An asparagine stood out on the target's binding helix, a polar side chain set among alanines, leucine and valines, with a loop of serines, tyrosine and aspartate nearby. The target was a DUF2726 domain-containing protein from a Chloroflexota bacterium, and the binder was a helical minibinder of 76 residues. No experiments stand behind the structures or outcomes described here; all are predictions.

Target sequence: MAQKRLGCLAIFFPRKGMNPETVALSSAAERLPLAFPYRPRKSMLSAAELVFYNVLKTAIGARFVILLKVGVSDLCEITSREVNQAAFNRIAAKRVDFVLCDPITLAPAVAIELDDSTHYRRDRAERDAFVNEVFRVIGVALIRHRVQSSYDPAALARWIDASLPPPSTRRPLRPAS

Starting binder sequence: MSKEYLKVLALSMRNIAEMVENGDDDNDEAFDLLISMLKIFIKKSKDPEAIKYAKSALKEVQDYVKEMEKRRKAKQ

Backbone model:
């Protein structure tokens, strides 16, 4: 692997031929904290999430569109928000890793969380119960898959299909005559 | 079925390899995942040339991880 190059540190080393004012500005920048501490992500997904995503794409094909890192508040509407600010606050920071949406309407059908925890905790179960109830009320399945090094696309497709309501209760595109 | 499984596995290995080359020097989970996937590919592939390549890649990744571990311990 190639050795790491100088990235953002280059601004602290004046280039040959810089005038005194430019050198002074460079020195001042070195002494001041950065006012704008933002840089791009290298990827939206962790390595484990990327592996799952690749198999998920194969497993679902064109049946769904995949949305990533979706806020729970983006999946629902909160009725009478003026009097239900507490309801909004309880989900405001909650996100799910993947949401499978109808490819035409983009209506959400299944939310998926990738779980790398091997330890059960009571407080996690209580927090999960609230989020589970939100998903139950809005009619979007919330399913969890354990992190693995590889997945069988066919097995993943069956796992997803098991989470969907029977076809007679789903929004059909075209019923067979 | 097993053909599509190995195809997706190979794609994932390539993407993780690109992630570690272009990204974090300290992405231990990505390296561990790549090693695990290479071992699975070697076990399930029926193509002798693909197995030979995967074994060579596995050794290179494992050697690189050992070198990184040695450098990390030397800094402590």
């Amino acid at each position: 692997m190639a050795q790491k190059r100088l990235g953002c540190l280059a601004i602290f080393f004046p280039r040959k031929g810089m005038n005194p004012e430019t050198v002074a500005l460079s020195s001042a920048a070195e002494r001041l904290p950065l006012a704008f501490p933002y840089r791009p992500r290298k990827s939206m997904l962790s390595a484990a999430e990327l592996v799952f995503y690749n198999v998920l794409k194969t497993a679902i094909g064109a049946r769904f569109v995949i949305l990533l890192k979706v806020g729970v508040s983006d999946l629902c509407e909160i009725t009478s928000r003026e009097v239900n600010q507490a309801a909004f606050n309880r989900i405001a920071a909650k996100r799910v890793d993947f949401v499978l949406c109808d490819p035409i309407t983009l209506a959400p059908a299944v939310a998926i969380e990738l779980d790398d925890s091997t330890h059960y905790r009571r407080d996690r179960a209580e927090r999960d119960a609230f989020v589970n109830e939100v998903f139950r009320v809005i009619g979007v399945a919330l399913i969890r898959h354990r992190v693995q090094s590889s997945y069988d696309p066919a097995a993943l497709a069956r796992w997803i299909d098991a989470s969907l309501p029977p076809p007679s209760t789903r929004r059909p595109l075209r019923p067979a005559s | 079925m097993s053909k599509e499984y190995l195809k997706v596995l190979a794609l994932s290995m390539r993407n993780i390899a690109e992630m570690v080359e272009n990204g974090d020097d300290d992405n231990d989970e990505a390296f561990d995942l790549l090693i695990s996937m290479l071992k699975i590919f070697i076990k399930k592939s029926k193509d002798p040339e693909a197995i030979k390549y995967a074994k060579s890649a596995l050794k290179e990744v494992q050697d690189y991880v050992k070198e990184m571990e040695k450098r990390r311990k030397a800094k402590q």

In the starting model, that asparagine, target Asn54, formed a hydrogen bond with binder Ser12. The binder's first helix lay along the target from Ala47 to Thr58 and reached the stretch from Ser150 to Pro153, while its second helix met target Ala47, Ala48, Val51 and Ser149. Each variant was made from the best design so far, called the reference, and compared with it.

## Variant 1: Glu60Ile

Glu60Ile replaced an acidic residue in the binder's third helix that had no steady contact with the target. The change was predicted to be neutral, and the starting design remained the reference. Ile60 only grazed target Arg5, the pose shifted, and binder Glu4 lost its contact with target Thr58. The added hydrophobic surface probably found too little to rest against.

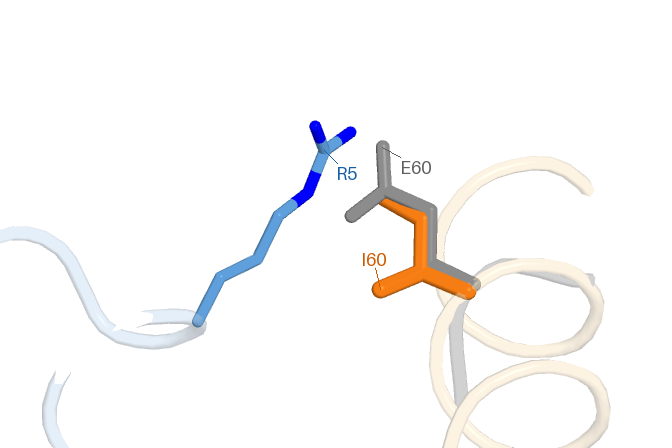
Glu60Ile near target Arg5, with the old side chain in gray, the new one in orange and the target residue in blue. Only one of the repeated predictions is pictured each time, with dashes for its possible hydrogen bonds; a bond that most other predictions lack is treated as absent in the text.

## Variant 2: Leu33Phe

Leu33Phe enlarged a residue in the binder's second helix that rested against target Ala47, Ala48 and Ser149. The variant ranked worse and was set aside. It could not be placed reliably on the target. Such small target side chains bring the backbone close, so the spot may have suited leucine better than a broad, rigid ring.

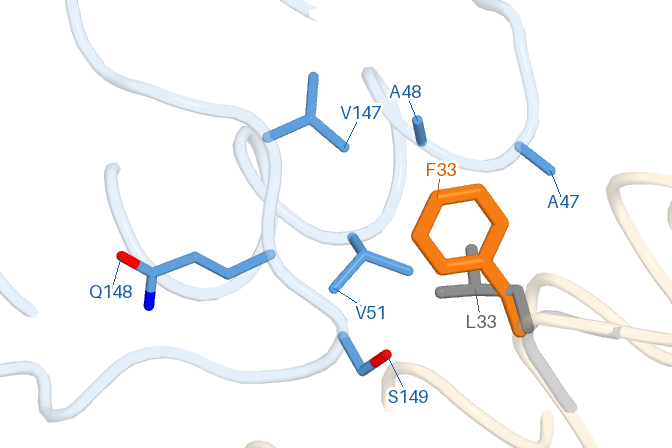
Leu33Phe with target Ala47, Ala48, Val51 and Val147 to Ser149.

## Variant 3: Arg14Lys

Arg14Lys exchanged one positive side chain for another in the binder's first helix, where arginine had made no lasting target contact. This variant came out ahead in the prediction and became the reference. The pose shifted, and Lys14 lay against target Phe12 and Phe13. Lysine's methylene chain can cover aromatic rings while its charge stays in water, which may have helped, although the benefit could also have come from the altered pose.

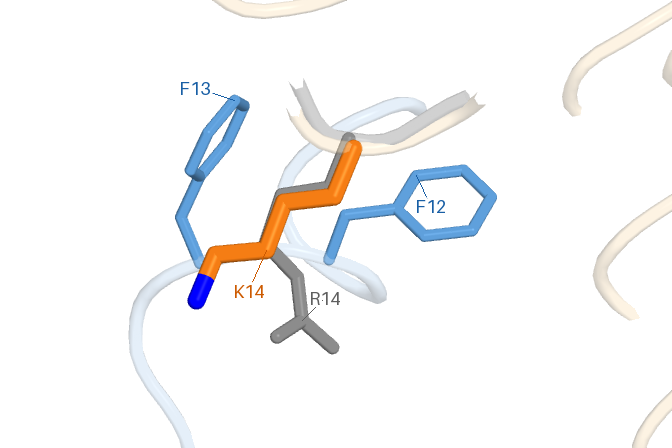
Arg14Lys beside target Phe12 and Phe13.

## Variant 4: Ile40Ser

Ile40Ser put a small polar residue in the binder's second helix, where isoleucine only brushed target Ser149 and Ser150. It was predicted to bind far worse and was dropped. No dependable pose emerged. Such light contacts did not explain the loss; isoleucine may instead have helped hold the binder's own helices together.

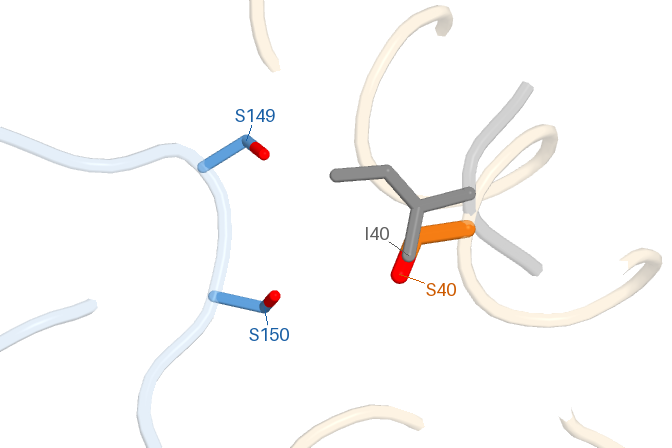
Ile40Ser near target Ser149 and Ser150.

## Variant 5: Ala17Pro

Ala17Pro altered a position in the binder's first helix that lightly touched target Leu9. The change was predicted to be strongly deleterious, so alanine stayed. The complex had no well-defined arrangement. Proline lacks the backbone hydrogen needed for helical hydrogen bonding, and it plausibly distorted the helix carrying most of the interface.

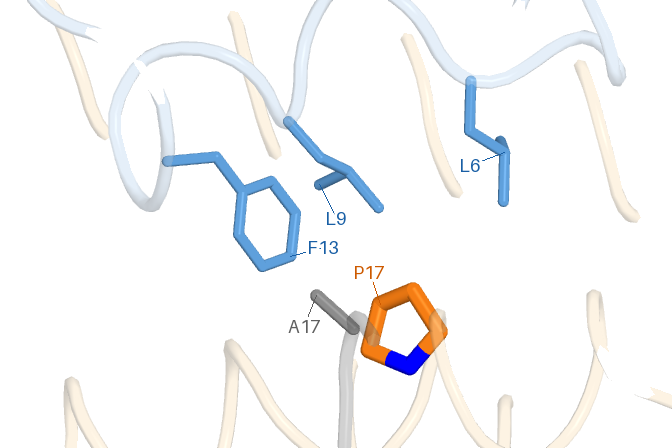
Ala17Pro with target Leu6, Leu9 and Phe13.

## Variant 6: Met13Phe

Met13Phe introduced a ring into the binder's first helix, where methionine leaned on target Phe12. The variant ranked far worse and was not kept. Its placement was too uncertain to show new contacts. Although aromatic rings often pair well, this space may have required methionine's narrow, flexible chain.

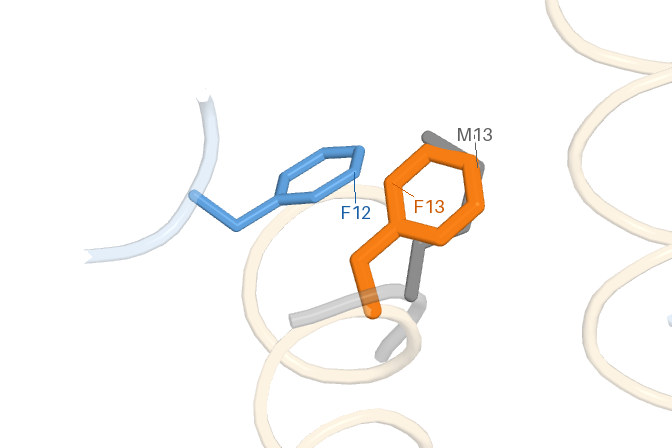
Met13Phe beside target Phe12.

## Variant 7: Ala17Gln

Ala17Gln gave a longer, polar side chain to the binder position that just reached target Leu9. It came out far behind in the prediction, leaving the reference unchanged. No trustworthy pose was found. Glutamine is comfortable in helices, so the likelier trouble was its bulk, or an amide placed near hydrophobic target residues.

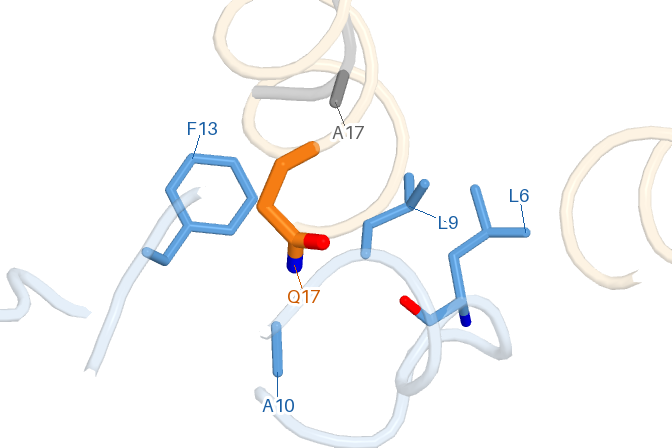
Ala17Gln with target Leu6, Leu9, Ala10 and Phe13.

## Variant 8: Val8Ser

Val8Ser replaced a valine in the binder's first helix that nestled against target Val55, Thr58 and Pro153. The change was predicted to impair binding and was discarded. Ser8 retained only Pro153, though binder Met19 gained contact with target Leu50. Serine was probably too small and polar to cover this largely nonpolar patch.

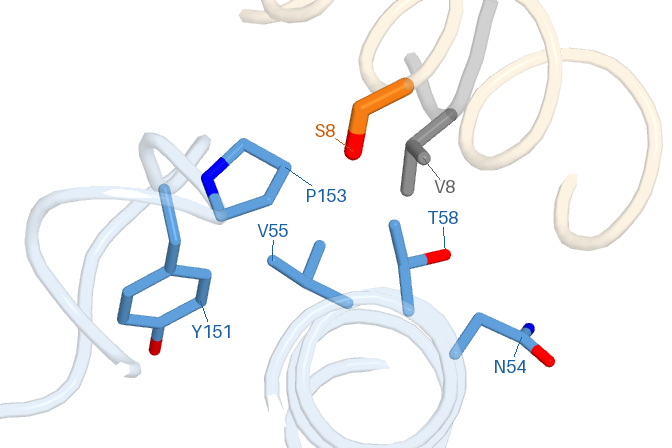
Val8Ser among target Asn54, Val55, Thr58, Tyr151 and Pro153.

## Variant 9: Ala17Tyr

Ala17Tyr placed a large aromatic side chain where the binder's alanine skimmed target Leu9. The variant was predicted to bind much worse, and alanine was retained. The model gave no reliable view of the complex. The ring may have crowded the site, and its hydroxyl may have lacked a partner among the nonpolar neighbors.

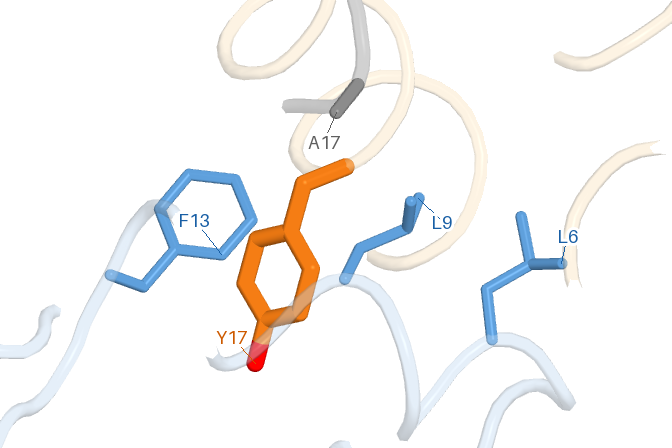
Ala17Tyr with target Leu6, Leu9 and Phe13.

## Variant 10: Tyr5Leu

Tyr5Leu changed a residue near the start of the binder's first helix, where tyrosine hydrogen-bonded to target Ser150 and lay across Ser150, Tyr151 and Asp152. It ranked far worse and was not carried forward. No convincing pose remained. Leucine has neither tyrosine's reach nor its polar tip, and presumably could not engage this polar loop in the same way.

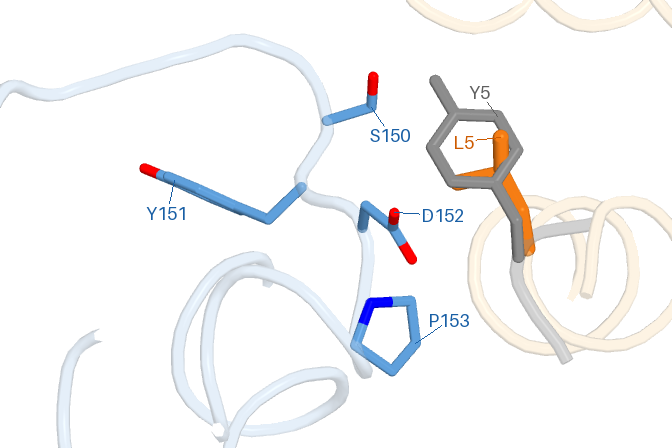
Tyr5Leu beside target Ser150, Tyr151, Asp152 and Pro153.

## Variant 11: Tyr5Phe

Tyr5Phe kept the binder's ring against target Ser150 to Asp152 and removed the hydroxyl from the residue that hydrogen-bonded to Ser150. This was predicted to impair binding severely, so tyrosine stayed. The binder again could not be positioned with confidence. Since only the hydroxyl differed, the result suggested that the hydrogen bond mattered and that a ring alone was insufficient.

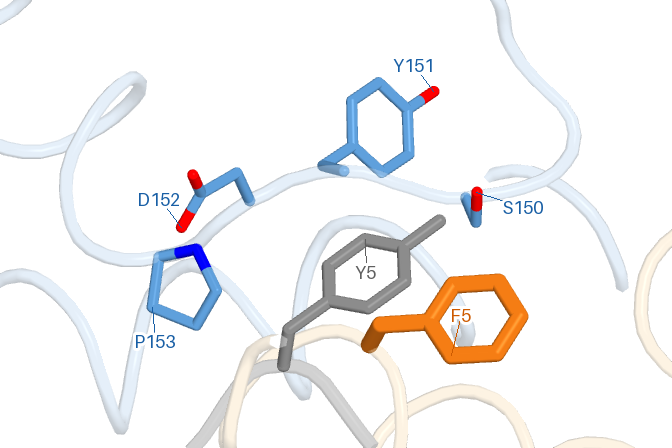
Tyr5Phe beside target Ser150 to Pro153.

## Variant 12: Ala17Phe

Ala17Phe set a wholly nonpolar ring at the binder position in glancing contact with target Leu9. The variant came out behind in the prediction, and the reference held. Phe17 settled against target Leu6, Leu9 and Ala10. Binder Met13 also gained contact with target Phe13, and binder Phe41 and Tyr53 with target Phe12.

The added contacts did not explain the lower rank. Phenylalanine lost less ground than glutamine or tyrosine, which suggested that polarity was unwelcome here, but accommodating its bulk probably still carried a cost that alanine avoided.

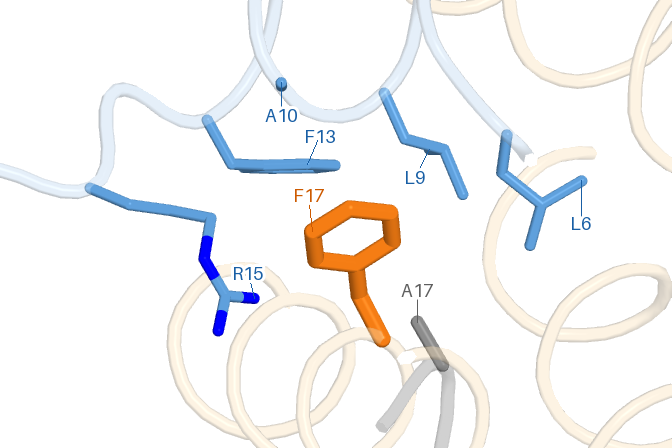
Ala17Phe with target Leu6, Leu9, Ala10, Phe13 and Arg15.

## Variant 13: Asn15Ser

Asn15Ser shortened a residue in the binder's first helix that touched target Leu50 and hydrogen-bonded to Asn54. The change was predicted to be beneficial and joined Lys14 in the new reference. Ser15 kept both interactions, so the contacts alone did not account for the gain. Perhaps the shorter side chain made its hydrogen bond with less crowding or less loss of freedom.

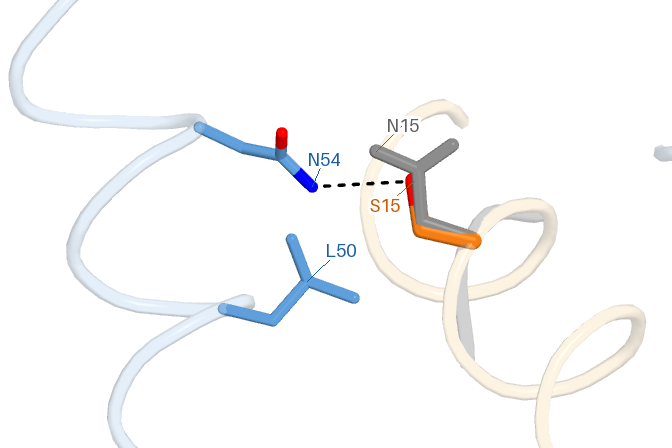
Asn15Ser beside target Leu50 and Asn54.

## Variant 14: Ser12Asn

Ser12Asn lengthened a residue in the middle of the binder's first helix. In the current reference, this serine rested on target Val51 and no longer showed its initial hydrogen bond to Asn54. The variant was predicted to bind better and became the reference.

Asn12 stayed against target Val51 and formed hydrogen bonds to the Val51 backbone and to Asn54, while binder Met19 gained contact with target Leu50. The amide, which can both donate and accept hydrogen bonds, probably reached polar partners that serine engaged poorly in this pose.

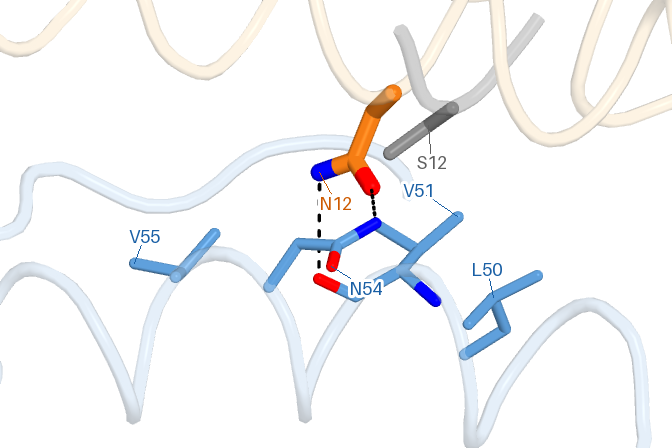
Ser12Asn with target Leu50, Val51, Asn54 and Val55.

## Variant 15: Asn12Met

Asn12Met substituted a longer, nonpolar chain for the binder amide that contacted target Val51 and hydrogen-bonded to its backbone and to Asn54. It ranked far worse, and Asn12 was kept. No credible pose was obtained. Methionine could not reproduce the amide's hydrogen bonds and may also have been too long for the gap between the helices.

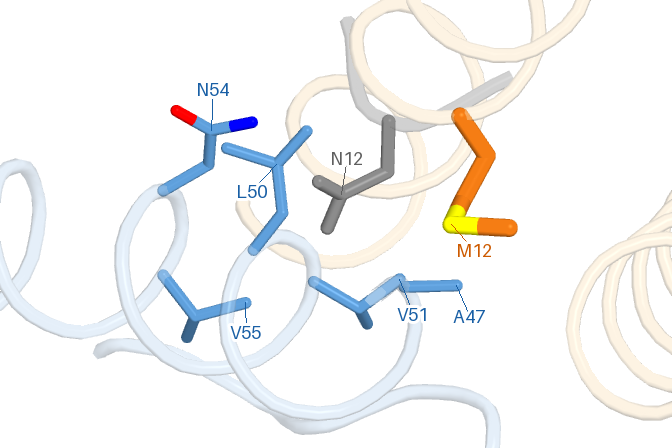
Asn12Met with target Ala47, Leu50, Val51, Asn54 and Val55.

## Variant 16: Asn22Lys

Asn22Lys added a positive charge at the end of the binder's first helix, where asparagine made marginal contact with target Lys42. The variant ranked about the same, and the reference stood. Lys22 likewise only brushed Lys42. At this edge of the interface, the like charges probably had room to avoid each other.

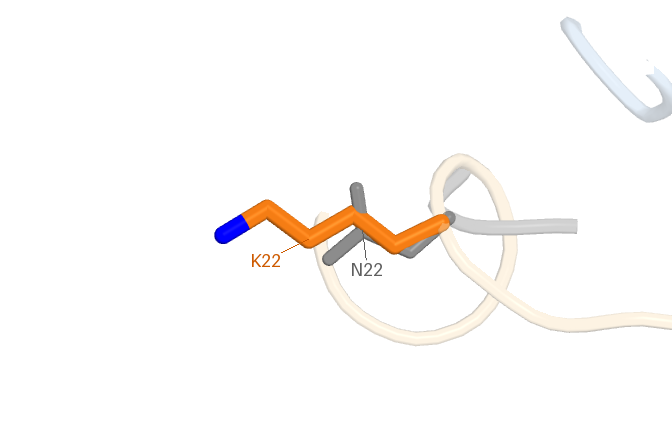
Asn22Lys, with no target residue close enough to be drawn.

## The resulting design

The best design overall was variant 14, which carried Arg14Lys, Asn15Ser and Ser12Asn. It ranked far better than the start, and its interface was predicted with confidence.

Final binder sequence: MSKEYLKVLALNMKSIAEMVENGDDDNDEAFDLLISMLKIFIKKSKDPEAIKYAKSALKEVQDYVKEMEKRRKAKQ

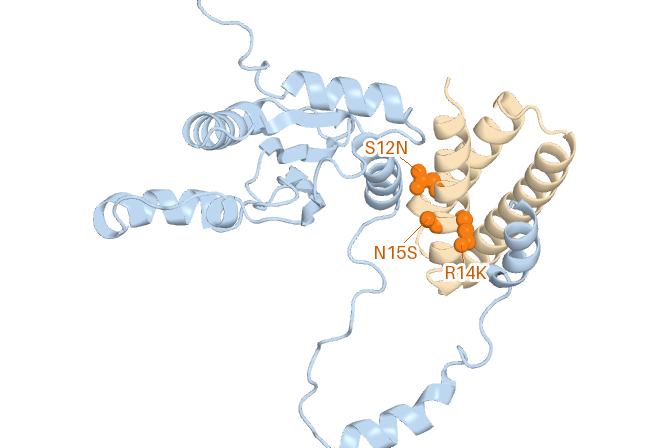
The whole final complex, with the target in pale blue, the binder in pale orange and the side chains changed by Ser12Asn, Arg14Lys and Asn15Ser as orange spheres.

## What the predictions favored

The predictions favored a binder helix that met target Asn54 with compact hydrogen-bonding side chains: serine at position 15 and asparagine at 12, the latter also reaching the backbone of target Val51. At position 5 they favored tyrosine, apparently for its hydrogen bond to target Ser150.

Nonpolar packing surrounded these bonds. Binder Val8 covered target Val55 and Pro153, and binder Leu33 fitted against target Ala47, Ala48 and Ser149. Binder Ile16, Met19 and Met37 shared the patch formed by target Ala47, Leu50 and Val51, and binder Asp24 made a salt bridge with target Lys42, though these positions were never varied. Lysine was preferred to arginine at binder position 14, but its aromatic contacts were not evident in the final interface, leaving its role uncertain.

The binder changes to avoid, by these predictions, were removing the hydrogen-bonding groups at 5 or 12, reducing Val8 or Ile40 to serine, and putting phenylalanine in place of Met13 or Leu33. Position 17 was best left as a small alanine, which outranked proline and every larger residue tried, even one that touched more of the target.